Student: The target is a peptidylprolyl isomerase from Emiliania huxleyi: GATADTGSRVSVHYQGRLADGTVFDSSRREDGSVSPFSYTVGAGQGIRGWEQGIAGMQVGEVRRLTIPPALGYGEKGAGNVPPNATLIYDVELVRI

The starting antibody Fv is: VH: QVQLVQSGAEVKKPGASVKVSCRASGYTFLDHAISWVRQAPGQGLEWMGWINPDTGGTDYSQKLQGRVTMTTDTSTNTVYMELRTLQSDDTAVYYCARLSDYPPFYPEEETKDVWGQGTTVTVSS VL: DVVMTQSPLSLPVTLGQPASISCRSSQSVDDEDGNKWLNWFQQGPGQSPRRLIYKASNRLSGVPDRFSGSGSGTDFTLKISRVEAEDVGVYYCMQTLHKPPTFGGGTKVEIK

In silico complex, binder last:
């Protein structure tokens, strides 16, 4: 199938968790609705660990990304993500 | 403050090449791709491509494929756009831009578009 | 490439009056999830472009609420409810669903 290479516009489902299992973000909403996230690969729209980890995914693939803080939100953190957090994402490439 | 500062105007002859620089400051250079957009005199905007400075990945418009090369120098936080085999219809103002996706991937930190000031390239015999 | 056609090409407007700019794409810019990958930019005289609207109707931070976008599929509209002097410039639509991204030809808004 088609691959998620630089310049591909993709839609994904994802869930992001902290090392302790706390979910900090998800494409699945609390009301049970599901809205895939759409973006352009490599266009600076995701954290560095995500951009590196998505490369080469094929439609239908599910991949787990373990992202160290240096490739994530760093020492500052962001929103629900504390400083120096390791991020664990499960990502499904839904479509290109 | 987040800024993109471009190199100065260039005058070139047909067949030559031009290399325009775009120096980023005020943000983490590797975190964002840089796009290039040009505007011929009295004309609209034309997307040329972008480069991701972290991965080195590029995406170029098909029209310009084979003539354009984008590179980065991470030691100076600078992106370069080189356009080869220039013709008169390449005369334009060339902009670099950090163009954010919307909604942003980081909702708490609003990442705004940032444009360089533009670089006029004139191709004349 | 997806062709973006804007009308009118030139739009002289009396201060305080509404303005409406049309953008038509040669292909739908709606994705399968209902996102409308249509942006509006403004370029003042001698200035770099500035994005006003993303995903057809969402104003960016700092954009006055007199600007509104609407539309779907192939037909989109940017409206200015009351034109002010600072609104003079050229307005461009841009689609980002189809590769390559493409801009409309522009609509020049002037005060008459």
């Amino acid at each position: 199938g088609a691959t998620a290479d630089t310049g591909s516009r993709v839609s994904v489902h994802y869930q992001g968790r902290l090392a302790d299992g706390t979910v900090f973000d998800s494409s699945r909403r609390e009301d049970g609705s599901v809205s895939p996230f759409s973006y352009t690969v490599g266009a600076g729209q995701g954290i560095r660990g995500w951009e590196q980890g998505i490369a080469g995914m094929q439609v239908g693939e599910v991949r787990r990304l373990t992202i160290p803080p240096a490739l994530g939100y760093g020492e500052k953190g962001a929103g629900n993500v504390p400083p120096n957090a390791t991020l664990i994402y499960d990502v499904e490439l839904v479509r290109i | 403050q987040v800024q993109l500062v471009q190199s100065g105007a260039e005058v070139k002859k047909p067949g030559a090449s031009v290399k325009v620089s775009c120096r980023a400051s005020g943000y983490t250079f590797l975190d964002h791709a840089i796009s290039w957009v040009r505007q011929a005199p009295g004309q609209g905007l034309e997307w040329m491509g972008w480069i991701n400075p972290d991965t080195g990945g590029t995406d170029y418009s098909q029209k310009l494929q084979g003539r354009v090369t984008m590179t980065t120098d991470t030691s100076t936080n600078t992106v370069y756009m080189e356009l080869r085999t220039l013709q008169s219809d390449d005369t334009a103002v060339y902009y670099c831009a950090r163009l954010s996706d919307y909604p942003p991937f980081y909702p708490e930190e609003e990442t705004k578009d940032v444009w360089g000031q533009g670089t006029t390239v004139t191709v004349s015999s | 490439d997806v062709v973006m056609t804007q009308s009118p090409l030139s739009l002289p407007v009396t201060l305080g009056q509404p303005a409406s700019i049309s953008c038509r794409s040669s292909q739908s810019v709606d994705d399968e999830d209902g996102n409308k990958w249509l942006n509006w930019f403004q370029q003042g005289p001698g200035q770099s472009p500035r994005r006003l609207i993303y995903k057809a109707s969402n104003r960016l931070s700092g954009v006055p609420d007199r600007f509104s976008g609407s539309g779907s599929g192939t037909d989109f509209t940017l409206k200015i409810s009351r034109v002010e002097a600072e609104d003079v410039g050229v307005y461009y639509c841009m689609q980002t669903l189809h590769k390559p991204p493409t801009f409309g030809g522009g609509t020049k808004v002037e005060i008459k």

Where do they meet?

Tutor: The structures and binding effects here are all computed, not measured. Numbering is sequential along each chain, and antibody residues are marked heavy or light.

Heavy Trp50 lies against target Thr6, Gly7, Gly42 and Ala43, while heavy Phe105 sits among target Phe37, Gln45, Gly46 and Trp50. Salt bridges join heavy Asp54 to target Arg48, and light Glu32 and Asp33 to target Arg95.

Student: Is tyrosine in place of light Pro101 an upgrade or a downgrade for binding?

Tutor: A predicted upgrade, and it is kept. This CDR-L3 proline has no steady target contact, whereas tyrosine just reaches target Arg9 and Thr40. Hydrogen bonds also appear from light Lys99 to the target Gly7 backbone, light Asp33 to target Ser38, and the heavy Phe105 backbone to target Tyr73. Much of the benefit may therefore be indirect.

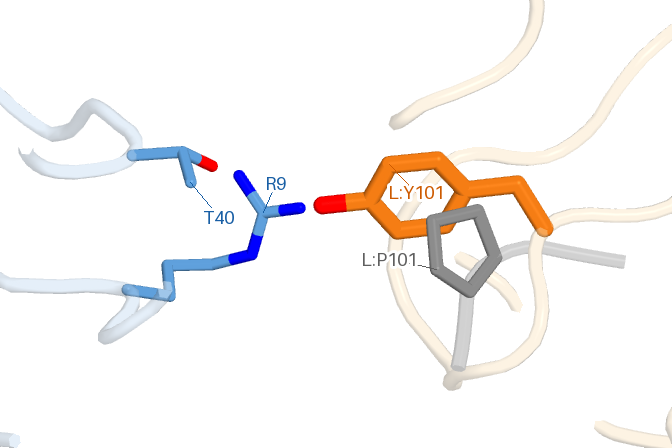
Tyrosine (orange) in place of light Pro101 (gray), with target Arg9 and Thr40 (blue). Here and below, any dashes link polar atoms that lie close in one sampled model; the text follows the consensus of the predictions, so the two can differ.

Student: Does arginine in place of light Lys99 raise, lower or preserve binding?

Tutor: It is predicted to preserve it, so lysine stays. Both residues hydrogen-bond to the target Gly7 backbone, and arginine's added packing there brings no clear benefit.

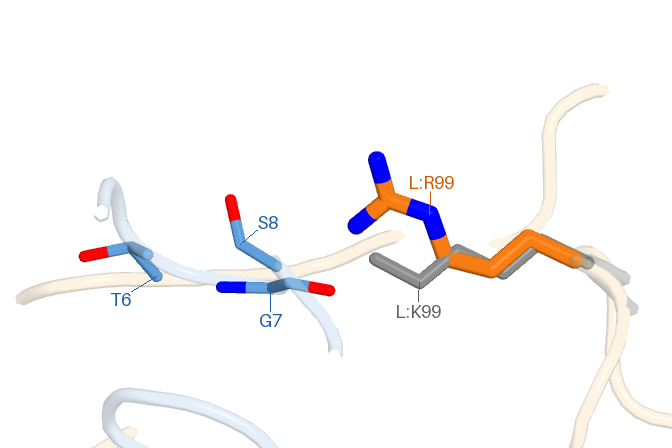
Arginine in place of light Lys99, with target Thr6, Gly7 and Ser8.

Student: How is binding affected by tyrosine in place of heavy Ala33 and glutamate in place of light Thr96?

Tutor: Very negatively, in the prediction, and both are dropped. The alanine rests against target Ala43, and the threonine's backbone hydrogen-bonds to target Arg9. The variant has no reliable structure, so contacts cannot explain the loss. Crowding by tyrosine is plausible, but either mutation could be responsible.

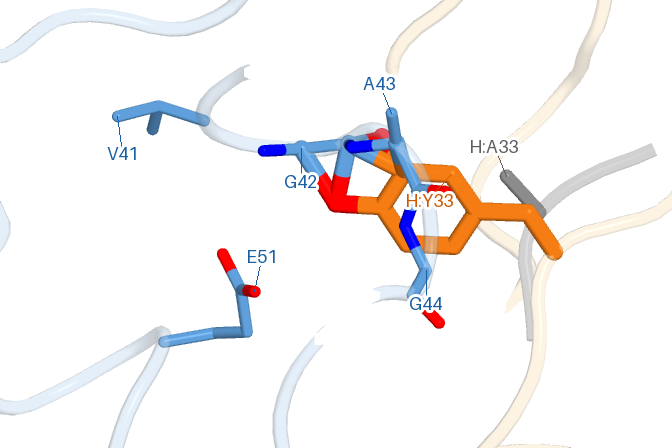
Tyrosine in place of heavy Ala33, with target Gly42, Ala43 and Gly44.

Student: Does valine in place of light Leu97 undermine the best design so far?

Tutor: No, it is predicted to keep pace, and is not adopted. Both hydrophobic side chains lie against target Arg9, so leucine's extra length seems unimportant.

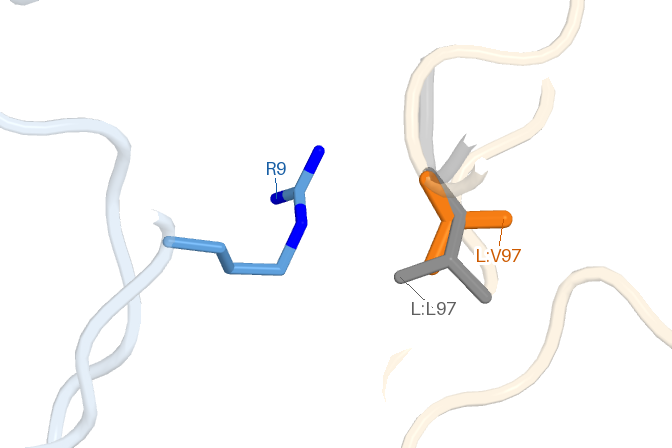
Valine in place of light Leu97, with target Arg9.

Student: Is methionine in place of heavy Phe105 an upgrade or a downgrade?

Tutor: Neither; it is a computed sideways move, and phenylalanine stays in CDR-H3. Methionine keeps the contacts with target Gly46 and Trp50 and the backbone bond to Tyr73, trading Phe37 for Ile47. This pocket apparently accepts hydrophobic bulk without an aromatic ring.

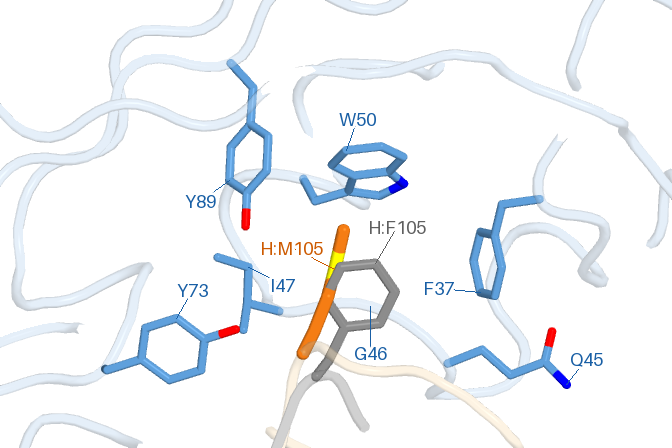
Methionine in place of heavy Phe105, with target Phe37, Ile47, Trp50 and Tyr73.

Student: Does glutamine in place of light Leu97 raise, lower or preserve binding?

Tutor: It raises predicted binding and is carried forward with light Tyr101. Leucine presses against target Arg9, while glutamine only grazes it, so the contacts offer no clear explanation. A polar amide may suit this charged neighbor better than leucine or valine does.

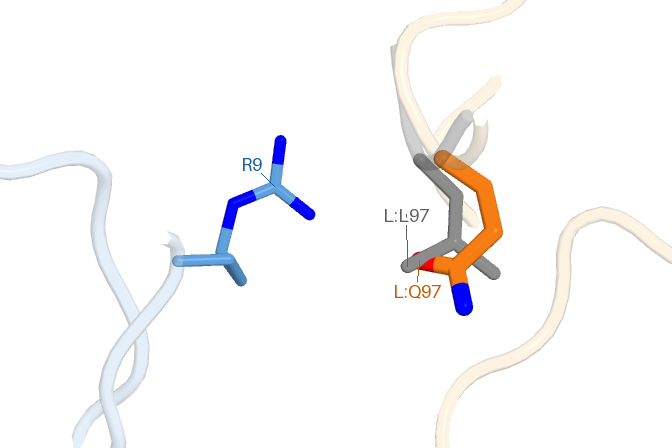
Glutamine in place of light Leu97, with target Arg9.

Student: How is binding affected by isoleucine in place of heavy Leu30 and serine in place of light Asn35?

Tutor: The predicted effect is strongly negative, so neither is kept. Isoleucine meets target Arg48 as leucine does, but the shorter serine in CDR-L1 loses asparagine's hydrogen bond to target Ser38. That loss is a likely contributor, though this step cannot separate the mutations.

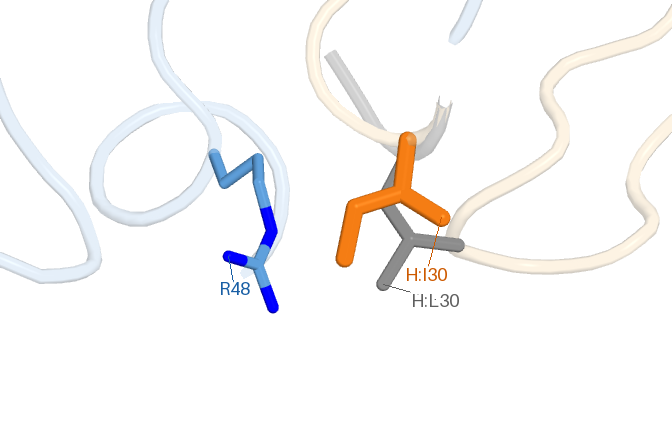
Isoleucine in place of heavy Leu30, with target Arg48.

Student: Do valine in place of heavy Ser100 and phenylalanine in place of light Trp37 undermine the best design so far?

Tutor: Yes, they weaken modelled binding and are discarded. Neither serine nor valine steadily contacts the target. Tryptophan covers target Arg9 and Ser38, but the smaller phenylalanine covers only Arg9. Target Ser38 switches its hydrogen bond from light Asp33 to light Asp31, and heavy Tyr106 gains one to the target Gly46 backbone. Reduced ring coverage may matter, although valine could share the blame.

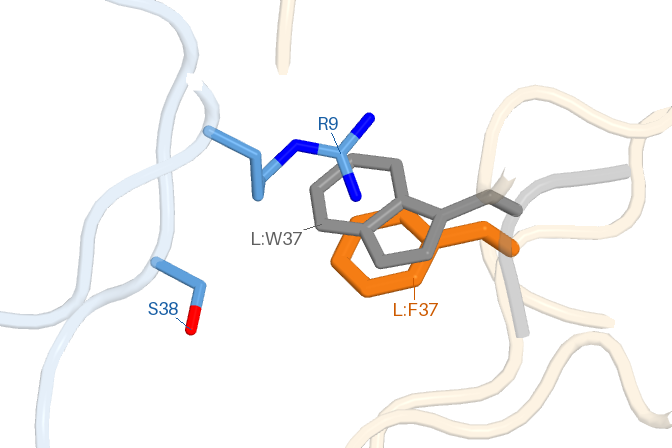
Phenylalanine in place of light Trp37, with target Arg9 and Ser38.

Student: Is putting proline back in place of light Tyr101 an upgrade or a downgrade?

Tutor: A predicted downgrade, so tyrosine stays. Its glancing contacts with target Arg9 and Thr40 disappear, and target Gly7 loses both heavy Trp50's packing and light Lys99's hydrogen bond. That bond comes and goes with tyrosine, suggesting it helps position its neighbors.

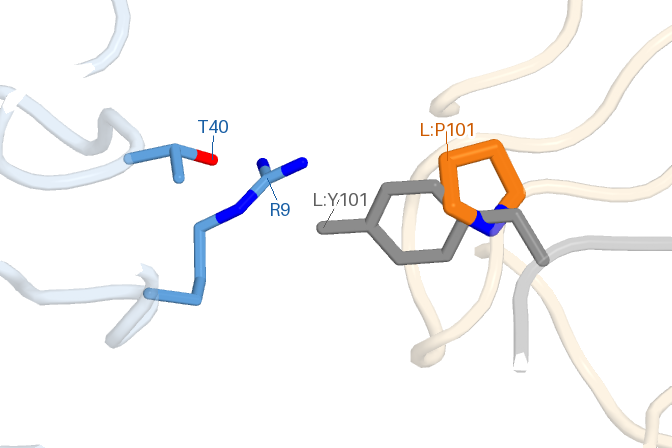
Proline in place of light Tyr101, with target Arg9 and Thr40.

Student: Does glutamate in place of heavy Asp101 raise, lower or preserve binding?

Tutor: It preserves computed binding, and aspartate remains. Both acids rest against target Gln45. Glutamate adds a hydrogen bond to it through its own backbone, without evident gain.

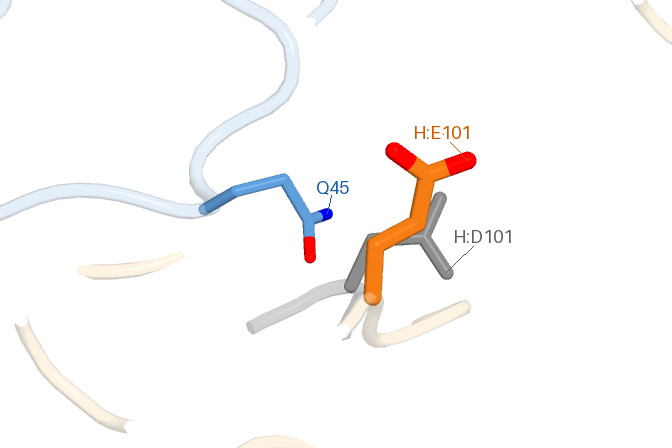
Glutamate in place of heavy Asp101, with target Gln45.

Student: How is binding affected by proline in place of heavy Gly57?

Tutor: Negatively, by prediction, so glycine stays. Its faint contact with target Thr6 vanishes. Heavy Thr55 gains a hydrogen bond to that threonine, but heavy Asp54 loses its packing against target Arg48 and its bond to Gln52. Proline's restricted backbone probably reshapes CDR-H2.

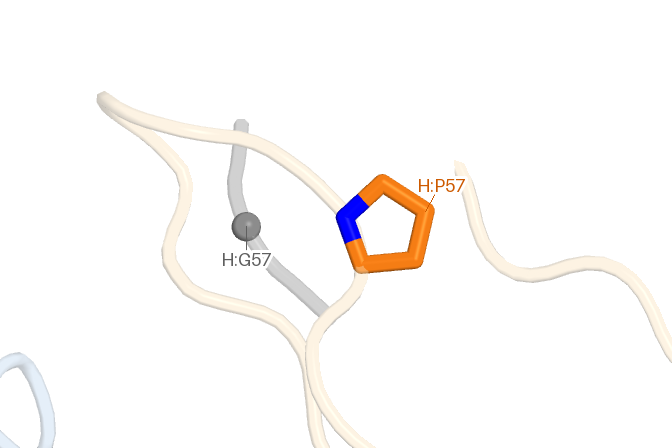
Proline in place of heavy Gly57, with the old binder laid onto the new pose.

Student: Do phenylalanine in place of heavy Tyr102 and glutamine in place of light Asp33 undermine the best design so far?

Tutor: Yes, predicted binding falls sharply, and both are rejected. The aromatic ring goes from brushing target Gln45 to brushing Phe37. Glutamine keeps aspartate's hydrogen bonds to target Ser11 and Ser38 and adds contact with Pro36, but loses the salt bridge to Arg95. The missing charge is a plausible cause, though it is not tested alone.

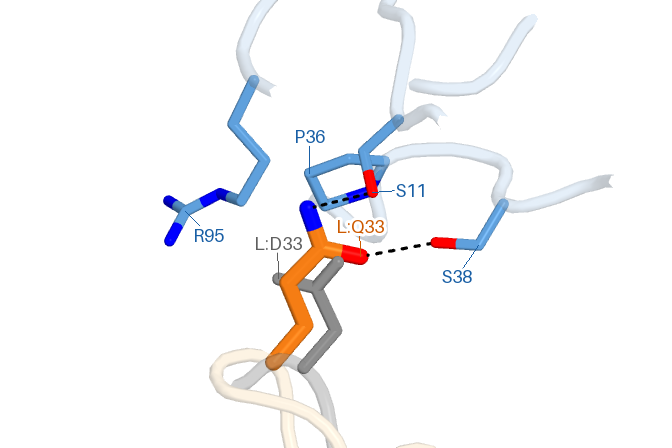
Glutamine in place of light Asp33, with target Ser11, Pro36, Ser38 and Arg95.

Student: Is proline in place of heavy Tyr102, with glycine in place of heavy Pro103, an upgrade or a downgrade?

Tutor: A large predicted upgrade, and both are kept. Heavy position 102 still only skims target Gln45, and glycine gives up the old proline's contacts with target Phe37, Gln45 and Gly46. Heavy Phe105 and Tyr106 now settle against target Gln45, while heavy Tyr106 leaves target Tyr73 and heavy Pro107 leaves target Ala78. These exchanges do not obviously explain such a gain. Shifting the rigid proline and adding a flexible glycine may together let CDR-H3 fit with less strain.

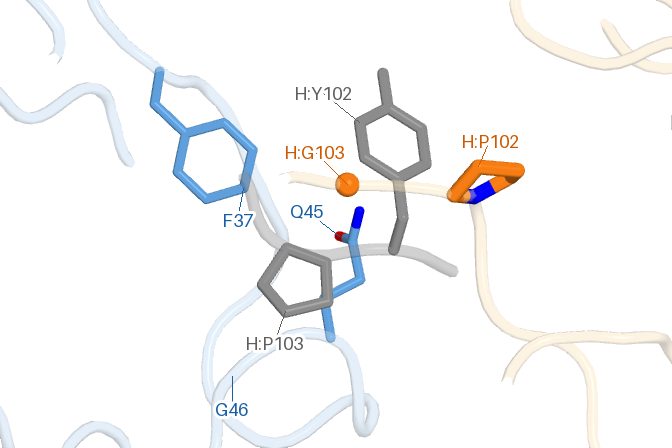
Proline and glycine in place of heavy Tyr102 and Pro103, with target Phe37, Gln45 and Gly46.

Student: Do glutamine in place of heavy Asp54 and aspartate in place of light Glu32 raise, lower or preserve binding?

Tutor: They greatly lower predicted binding and are dropped. Glutamine still touches target Arg48 and hydrogen-bonds to Gln52, and aspartate still touches target Arg95, but both positions lose their salt bridges. Glutamine lacks the charge, and aspartate may lack the reach. Their separate costs are unknown.

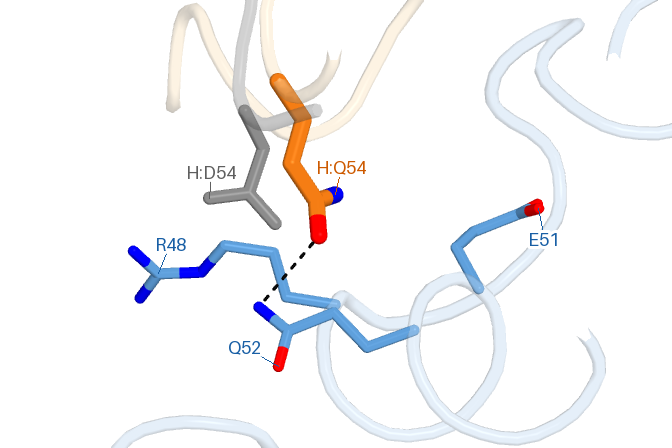
Glutamine in place of heavy Asp54, with target Arg48, Glu51 and Gln52.

Student: How is binding affected by glutamate in place of heavy Asp54?

Tutor: Negatively, as modelled, so aspartate stays. Packing against target Arg48 and the bond to Gln52 survive, but the salt bridge is lost despite the unchanged charge. The longer side chain probably misplaces the carboxylate.

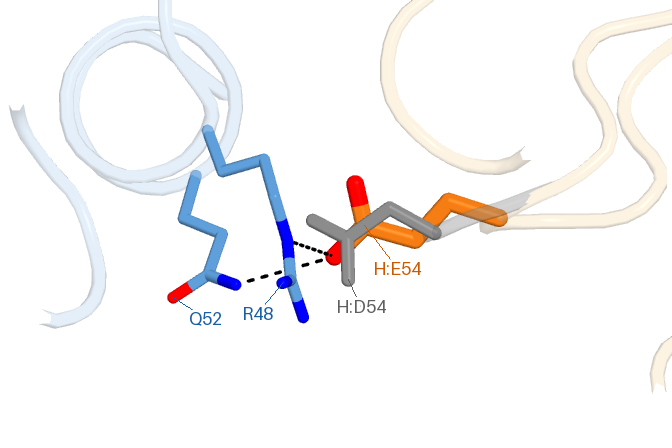
Glutamate in place of heavy Asp54, with target Arg48 and Gln52.

Student: Which design comes out best overall?

Tutor: The one with light Gln97 and Tyr101 and heavy Pro102 and Gly103. It is predicted to bind far better than the start, with a confidently modelled interface.

Its sequence is: VH: QVQLVQSGAEVKKPGASVKVSCRASGYTFLDHAISWVRQAPGQGLEWMGWINPDTGGTDYSQKLQGRVTMTTDTSTNTVYMELRTLQSDDTAVYYCARLSDPGPFYPEEETKDVWGQGTTVTVSS VL: DVVMTQSPLSLPVTLGQPASISCRSSQSVDDEDGNKWLNWFQQGPGQSPRRLIYKASNRLSGVPDRFSGSGSGTDFTLKISRVEAEDVGVYYCMQTQHKPYTFGGGTKVEIK

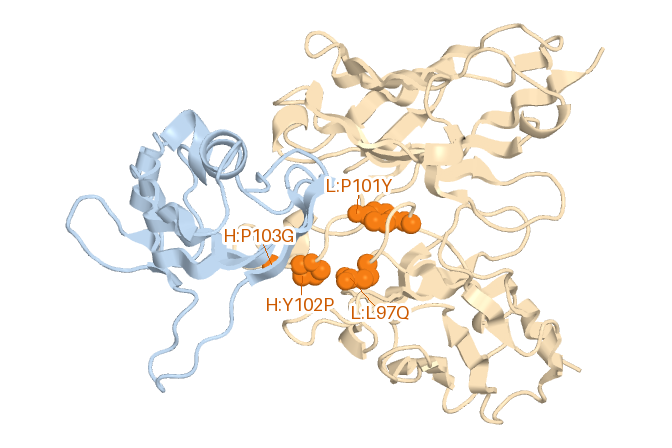
The final complex, with the target pale blue, the binder pale orange and the changed side chains as orange spheres.

Student: What does this target want from a binder?

Tutor: The predictions favor hydrophobic bulk at heavy 105, either phenylalanine or methionine, against target Gly46 and Trp50, with proline and glycine together at heavy 102 and 103. Heavy Trp50 and light Trp37 supply broad packing surfaces in the best design. In CDR-L3, tyrosine is preferred at light 101 and glutamine at light 97, while lysine or arginine at light 99 can bond to the target Gly7 backbone.

They also favor acids of suitable length facing the target's arginines: heavy Asp54 for Arg48, and probably light Glu32 and Asp33 for Arg95. They argue against glutamate at heavy 54 and proline at heavy 57 or light 101. Less certainly, because those mutations come in pairs, they discourage neutralizing heavy Asp54 or light Asp33, enlarging heavy Ala33, and shrinking light Glu32, Asn35 or Trp37.